The target is a DUF4426 domain-containing protein from Marinobacterium: MRSLMVLLLTSLFTLSVHAEQKQIERGYEVHYNAFNSSFVTPEVAAANSILRSKVRALVNVAVFKLEQNGDKTAVRANIKGEASNLLQQIQTIEFKPIIEGDAIYYIGGFRFSEEERMTIELEVTPDPNQAPIKVSFNQTFYTE

The starting binder is a nanobody (VHH) of 112 residues: EVQLVESGGGLVQAGGSLRLSCVASGIDINSNIMAWYRQPPGNERDWVATIGFKSPYYADSVKGRFTVSRDNAKNTLYLQMNSLEPEDTATYYCWDLFYGIWGQGTLVTVSS

Computed backbone of the complex, before any changes:
Amino acid sequence: MRSLMVLLLTSLFTLSVHAEQKQIERGYEVHYNAFNSSFVTPEVAAANSILRSKVRALVNVAVFKLEQNGDKTAVRANIKGEASNLLQQIQTIEFKPIIEGDAIYYIGGFRFSEEERMTIELEVTPDPNQAPIKVSFNQTFYTE
Amino acid sequence: EVQLVESGGGLVQAGGSLRLSCVASGIDINSNIMAWYRQPPGNERDWVATIGFKSPYYADSVKGRFTVSRDNAKNTLYLQMNSLEPEDTATYYCWDLFYGIWGQGTLVTVSS
Repeated sequence: MRSLMVLLLTSLFTLSVHAEQKQIERGYEVHYNAFNSSFVTPEVAAANSILRSKVRALVNVAVFKLEQNGDKTAVRANIKGEASNLLQQIQTIEFKPIIEGDAIYYIGGFRFSEEERMTIELEVTPDPNQAPIKVSFNQTFYTE
Repeated sequence: EVQLVESGGGLVQAGGSLRLSCVASGIDINSNIMAWYRQPPGNERDWVATIGFKSPYYADSVKGRFTVSRDNAKNTLYLQMNSLEPEDTATYYCWDLFYGIWGQGTLVTVSS
């Protein structure tokens, strides 16, 4: 009876978790994500100058420098991005910084059709004297 | 993996206080913009409060009664709710701007 209760409890803790995406390169940790902009409510979108619609995705990027003591510090970066579909139609992603105190995000967007598979390619340059950090990922977007 | 888990809901009498918690995992919350929302029974989800880079800001209906805060060391977002009214009855959700994810919600019931 106790062993069965332990098994049931562990299975309940495996309920859906959204996987984070990140890439570590040359002492930097680049976090990235994309989702339908309609998940942002009008109030939050207005307060943060976010353009939202059911056919527009947001692409979020945060860049951290890994410190010697194991901490990480948000840093500015130049970010170039493109979104492409299976028909090789390309959109340039224009990123806007959201910066206050220690926090630095970069938010851009692109348009999509229902159930469209998009390839997002980023070039992230936290140090202008070094080659960009290249990130590439695929995601399918839904208007709902 | 990234997950938000709310807790602290329950039954409280009008005029009472309650503190909600949202424990984040898989997120480095030191620089996140986060928000509280609530969904009253039979109604749409409403924005309550936002915290992030700027001073926290609030919906007019909760200003002066609710306070949002976070403890970065505990990876936890809080909503302190004072002077509760029956209209505050709702399921309360935690939300993260960077990943666009929701918690599962915690129910708050305010009785007259």

The site spans a set of target strands carrying His31, Asn33, Phe35, Asn60, Ala62, Ile98, Glu100, Tyr105 and Ile107, along with a stretch of helix and loop from Phe39 to Val44. Residues are numbered sequentially along each chain, not by an antibody scheme. Every structure and binding effect here is computed rather than measured. Each mutant is built on, and compared with, the current lead, meaning the best design so far. At first this is the starting nanobody, which has no reliably predicted position on the target.

Is predicted binding to the target diminished in the Ile33→Leu mutant? Yes, it is diminished, and the change is dropped. This swap in the binder's CDR1 loop keeps the size and hydrophobicity of the side chain and only moves its branch point. Neither version is placed on the target with confidence, so contacts cannot explain the difference.

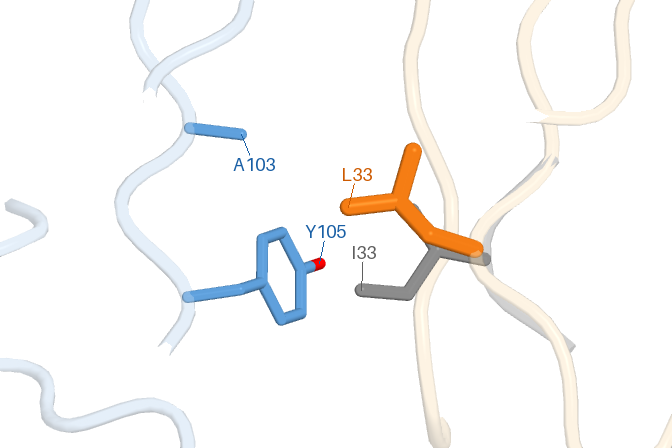
Ile33→Leu near target Ala103 and Tyr105, with the old binder laid onto the new pose, the old side chain in gray, the new one in orange and target residues in blue. Only one of the repeated predictions is pictured each time, with dashes for its possible hydrogen bonds; some don't hold up in repeat predictions, and the text doesn't count them.

If Gly26→Met + Tyr99→Trp were adopted, would it be worth keeping for binding purposes? No, computed binding declines with it. The pair gives a flexible CDR1 glycine a long side chain and enlarges an aromatic ring in CDR3. The binder still has no settled position, and the effects of the two changes cannot be separated.

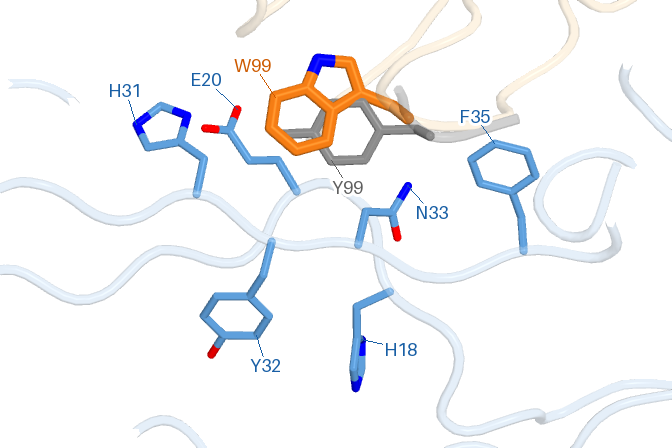
Tyr99→Trp with target His18, Glu20, His31, Tyr32, Asn33 and Phe35.

What effect does Gly26→Ala have on how well the binder recognises the target? Recognition is predicted to suffer. Alanine adds only a methyl group, but it restricts the backbone shapes open to glycine. CDR1 may need that freedom, though there are no dependable contacts to support the idea.

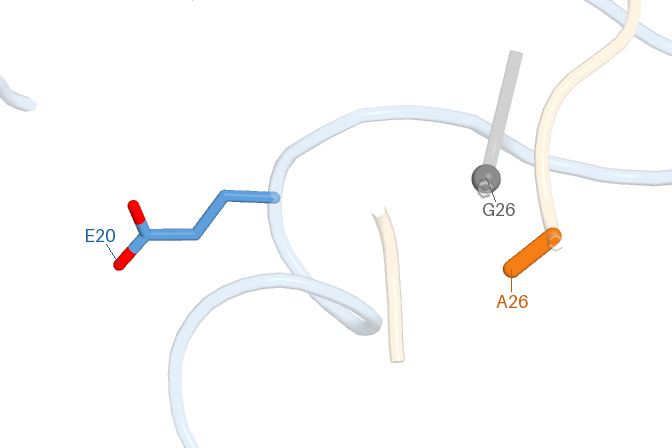
Gly26→Ala with target Glu20.

Could Ile33→Arg give the binder a tighter hold on the target? No, the modelled hold is looser, and the starting design remains the current lead. A long, positively charged side chain replaces a compact hydrophobic one. Placement is uncertain both before and after, so the cause stays open.

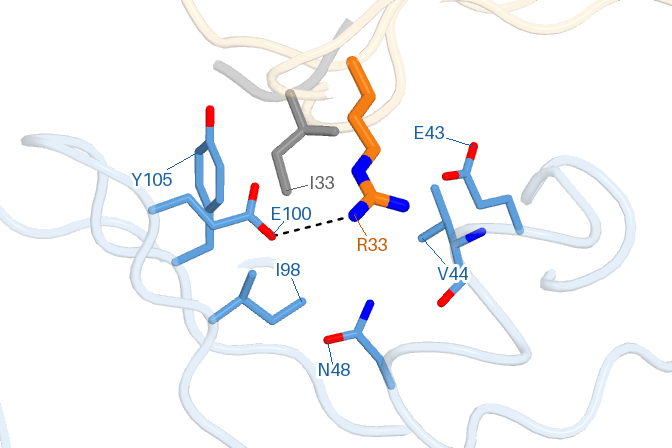
Ile33→Arg with target Glu43, Val44, Ile98, Glu100 and Tyr105.

Is predicted binding diminished in the Asn32→Gln + Phe53→Ser mutant? No; it is enhanced, and this mutant becomes the current lead. A binder that had no clear placement now takes up a definite one. Its Gln32, in CDR1, hydrogen-bonds to target Tyr105, while Ser53, in CDR2, rests against target Glu100. The extra length of glutamine may bring its amide within reach of the tyrosine, and a small polar serine plausibly suits an acidic neighbour better than a bulky phenyl ring does. Since the changes arrive together, neither can take the credit alone.

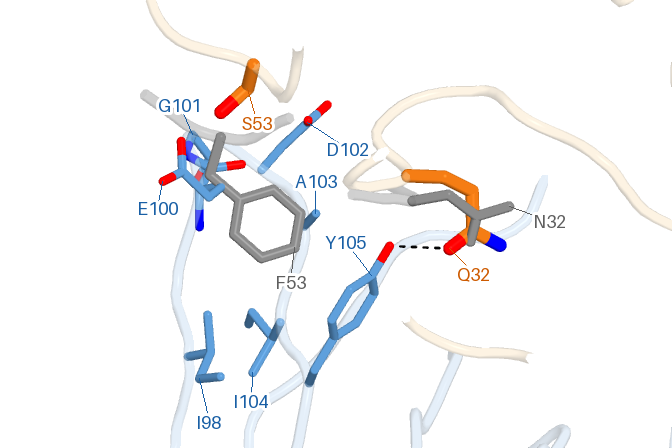
Asn32→Gln + Phe53→Ser with target Ile98 and the stretch from Glu100 to Tyr105.

Would Phe98→Ile + Gly100→Val be worth keeping for binding purposes? No, predicted binding declines sharply. In the current lead, Phe98 of CDR3 lies against target His31, Asn60, Val61, Ala62 and Tyr105, and its backbone hydrogen-bonds to Asn60. Binder Gly100 just grazes target Phe35 and Phe39. The mutant no longer has a dependable placement. Both new side chains branch close to the backbone and might crowd or reshape the loop, but either change could be responsible.

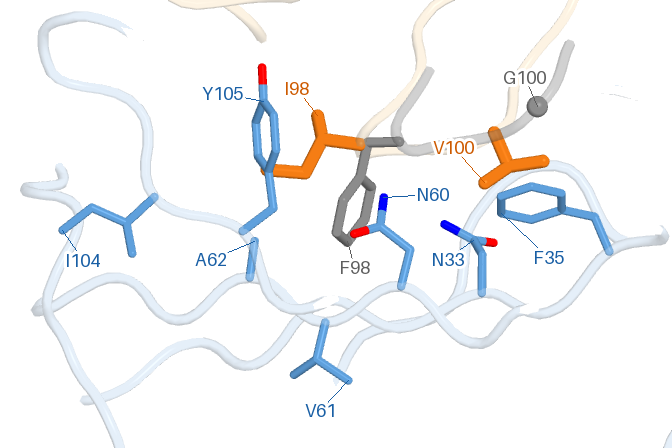
Phe98→Ile + Gly100→Val with target Asn33, Phe35, Asn60, Ala62 and Tyr105.

How does Tyr99→Ser affect recognition of the target? Computed recognition suffers badly. Binder Tyr99 hydrogen-bonds to target His31, and with serine in its place the binding arrangement becomes uncertain. Serine keeps a hydroxyl but holds it much closer to the backbone, which suggests that the reach of tyrosine, its ring, or both matter here.

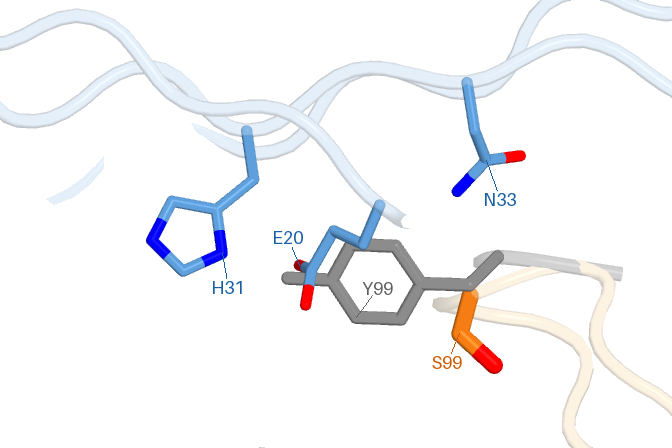
Tyr99→Ser with target Glu20, His31 and Asn33.

Could Ile33→Lys + Gly100→Ala give the binder a tighter hold? No, a looser hold is predicted. Binder Ile33 sits against target Glu100, and binder Gly100 brushes target Phe35 and Phe39, whereas the mutant cannot be placed reliably. A lysine beside a glutamate might seem to promise a salt bridge, but partly burying a charge costs energy. The methyl group added to CDR3 could also be at fault.

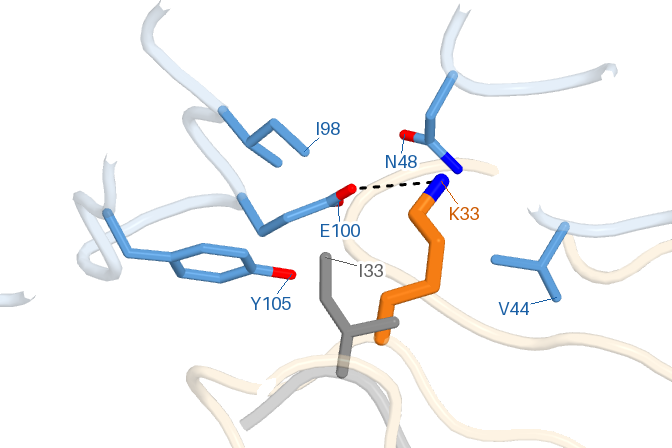
Ile33→Lys with target Val44, Asn48, Ile98, Glu100 and Tyr105.

Is modelled binding diminished in the Ser31→Gly + Ile33→Arg mutant? Yes, it is greatly diminished. In the current lead, Ser31 touches target Ala103 and Ile33 touches target Glu100, while the mutant has no trustworthy contacts. Glycine may make CDR1 too flexible. Arginine has also fared poorly on its own, and lysine in a pair, so binder position 33 seems ill suited to a long, positive side chain despite the nearby acid.

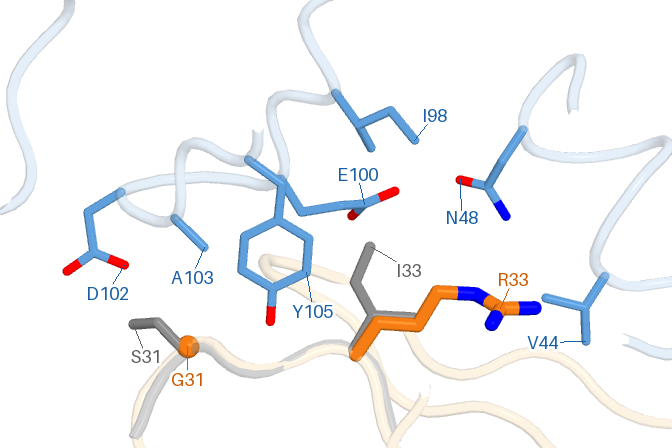
Ser31→Gly + Ile33→Arg laid onto the earlier design's pose, with target Val44, Glu100, Asp102, Ala103 and Tyr105.

If Gly26→Asp + Tyr99→Leu were adopted, would it be worth keeping? No, expected binding falls steeply. Binder Gly26 lies just within reach of target Glu20, so an aspartate there could bring two negative charges together. The leucine side chain, meanwhile, cannot reproduce the hydrogen bond from binder Tyr99 to target His31. Either could explain why the mutant lacks a settled position.

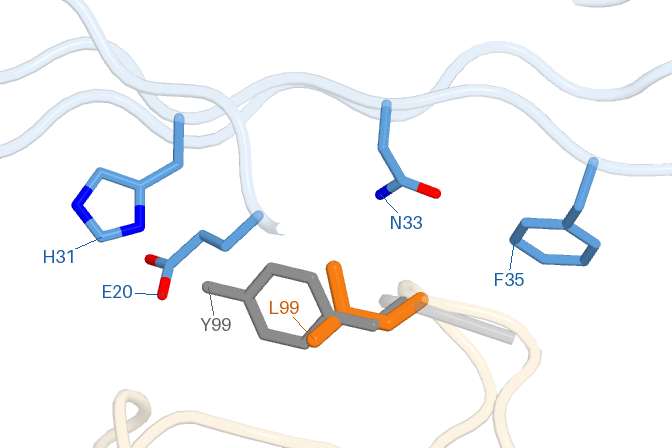
Tyr99→Leu laid onto the earlier design's pose, with target Glu20, His31, Asn33 and Phe35.

What does Tyr99→Glu do to the binder's recognition of the target? Predicted recognition suffers severely. Glutamate could in principle take over the hydrogen bond to target His31, yet no convincing complex emerges. Together with the serine result, this suggests that a polar group is not enough, and that the broad ring of tyrosine helps seat CDR3.

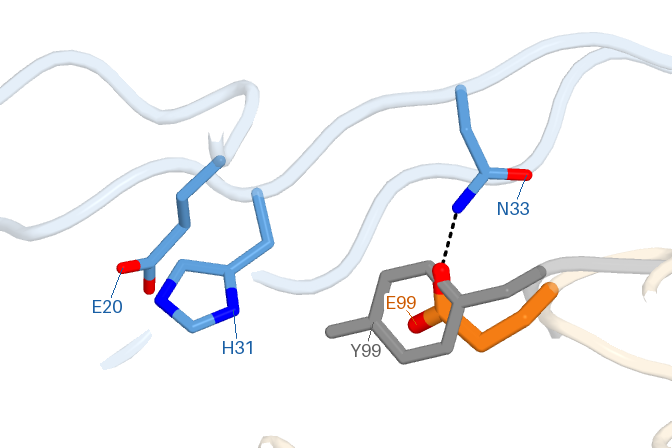
Tyr99→Glu with target Glu20, His31 and Asn33.

Could Leu97→Phe + Tyr99→Phe tighten the binder's hold? No, the computed hold is far looser. In the current lead, Leu97 of CDR3 leans on target Val40 and Val44, and Tyr99 bonds to target His31. The mutant enlarges the first side chain, strips the hydroxyl from the second, and loses its clear placement. The missing hydroxyl is a plausible cause, but this pair does not show what either phenylalanine would do alone.

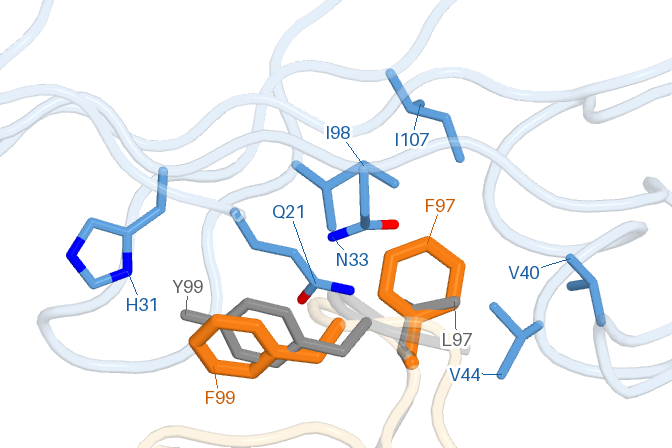
Leu97→Phe + Tyr99→Phe with target Gln21, His31, Val40, Val44, Ile98 and Ile107.

Is predicted binding diminished in the Gln32→Ile + Trp95→Met mutant? Yes, by a wide margin, so the Asn32→Gln + Phe53→Ser design is still the current lead. The isoleucine side chain cannot make the hydrogen bond that binder Gln32 makes to target Tyr105. Methionine offers a thin, flexible chain where binder Trp95 lays a flat ring against target Val40. The mutant's position becomes uncertain, perhaps through both losses.

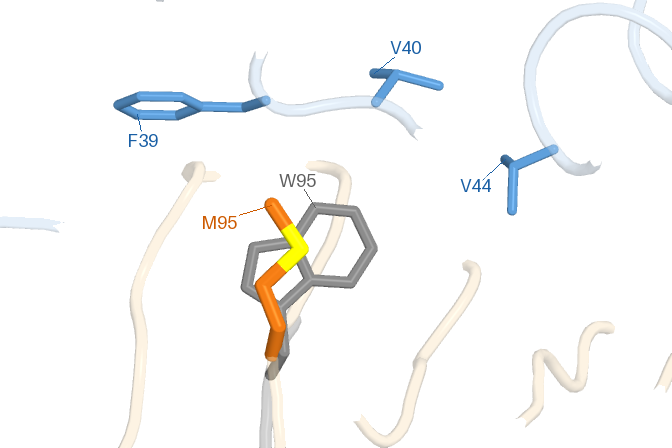
Trp95→Met with target Phe39, Val40 and Val44.

If Phe98→Leu were adopted, would it be worth keeping? Yes, modelled binding improves greatly, and this mutant becomes the current lead. Binder Leu98 keeps the backbone hydrogen bond to target Asn60 and the contact with target Tyr105, but gives up the phenylalanine's contacts with target His31, Val61 and Ala62.

The binder also shifts on the target. Its Ile33 now reaches target Val44, its framework Tyr37 hydrogen-bonds to the backbone of target Phe39, and its framework Trp47 meets target Pro42. Binder Ser31 leaves target Ala103. The smaller side chain probably lets the nanobody settle against the helical stretch, trading local contacts for gains elsewhere. Isoleucine is equally small yet fared poorly here, possibly because it branches differently or because it came with Gly100→Val.

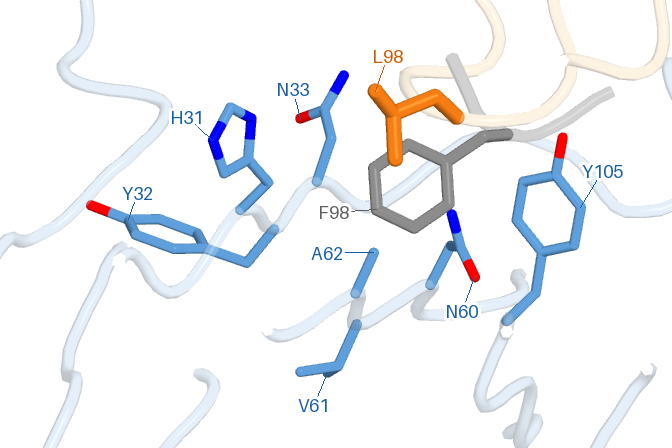
Phe98→Leu with target His31, Asn33, Asn60, Val61, Ala62 and Tyr105.

How does Ile33→Leu + Leu97→Phe affect recognition of the target? Recognition is predicted to improve, and both changes enter the current lead. Since the shift, binder Leu97 has been touching target Tyr105 and Ile107, with a backbone hydrogen bond to target Asn60. Phe97 keeps all of these and extends to target Phe35, Val40, Val44 and Ile98, apparently filling a hydrophobic pocket between the strands and the helical stretch. Its neighbour, binder Leu98, gains contact with target His31 and Ala62.

Binder Leu33 has the same partners as the isoleucine it replaces: target Val44, Glu100 and Tyr105, with a backbone hydrogen bond to the last. The contacts therefore point toward Phe97, although no mutant isolates it. Both changes appeared earlier in losing mutants, so their value seems to depend on the surrounding sequence and on how the binder sits.

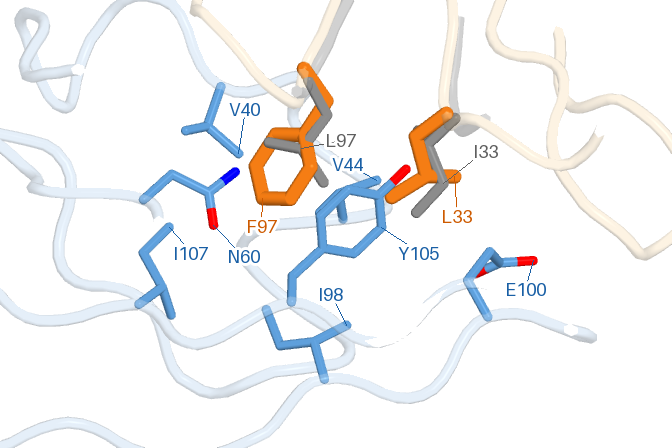
Ile33→Leu + Leu97→Phe with target Val40, Val44, Asn60, Ile98, Glu100, Tyr105 and Ile107.

The best design overall, predicted to bind far better than the start and with a confidently modelled interface, carries Asn32→Gln + Ile33→Leu + Phe53→Ser + Leu97→Phe + Phe98→Leu: EVQLVESGGGLVQAGGSLRLSCVASGIDINSQLMAWYRQPPGNERDWVATIGSKSPYYADSVKGRFTVSRDNAKNTLYLQMNSLEPEDTATYYCWDFLYGIWGQGTLVTVSS

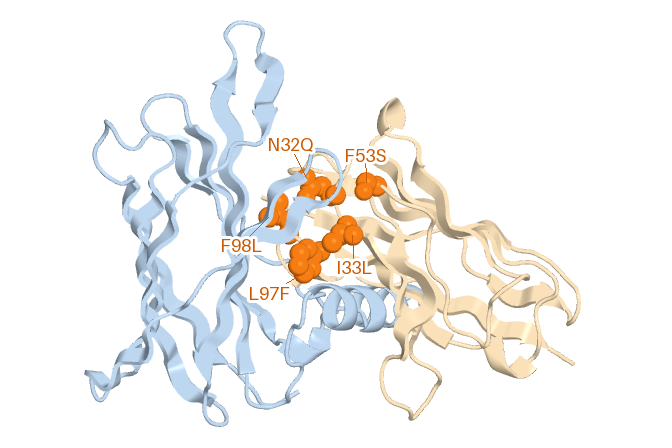
The whole final complex, with the target in pale blue, the binder in pale orange and the side chains that differ from the start as orange spheres.

Against this target, the predictions favor an interface centred on CDR3. Binder position 97 suits a large hydrophobic ring among target Phe35, Val40, Val44, Ile98, Tyr105 and Ile107. Binder position 98 does better with leucine than with phenylalanine, and the backbone at both positions bonds to target Asn60. Binder position 99 favors tyrosine, which hydrogen-bonds to target His31 and lies against target Gln21, Tyr32 and Asn33.

Around this core, the favored binder has an aliphatic residue at 33, a glutamine at 32 that reaches target Tyr105, and a small polar serine at 53 that hydrogen-bonds to target Glu100 and the backbone of target Gly101. Binder Tyr37, Trp47, Thr50, Tyr57, Trp95 and Trp102 cover the target from Phe39 to Glu43, though none is tested alone.

The predictions argue against positive charge at binder position 33 and against replacing binder Tyr99. They also favor keeping the binder's Gly26 and, on the weaker evidence of paired changes, its Trp95 and Gly100.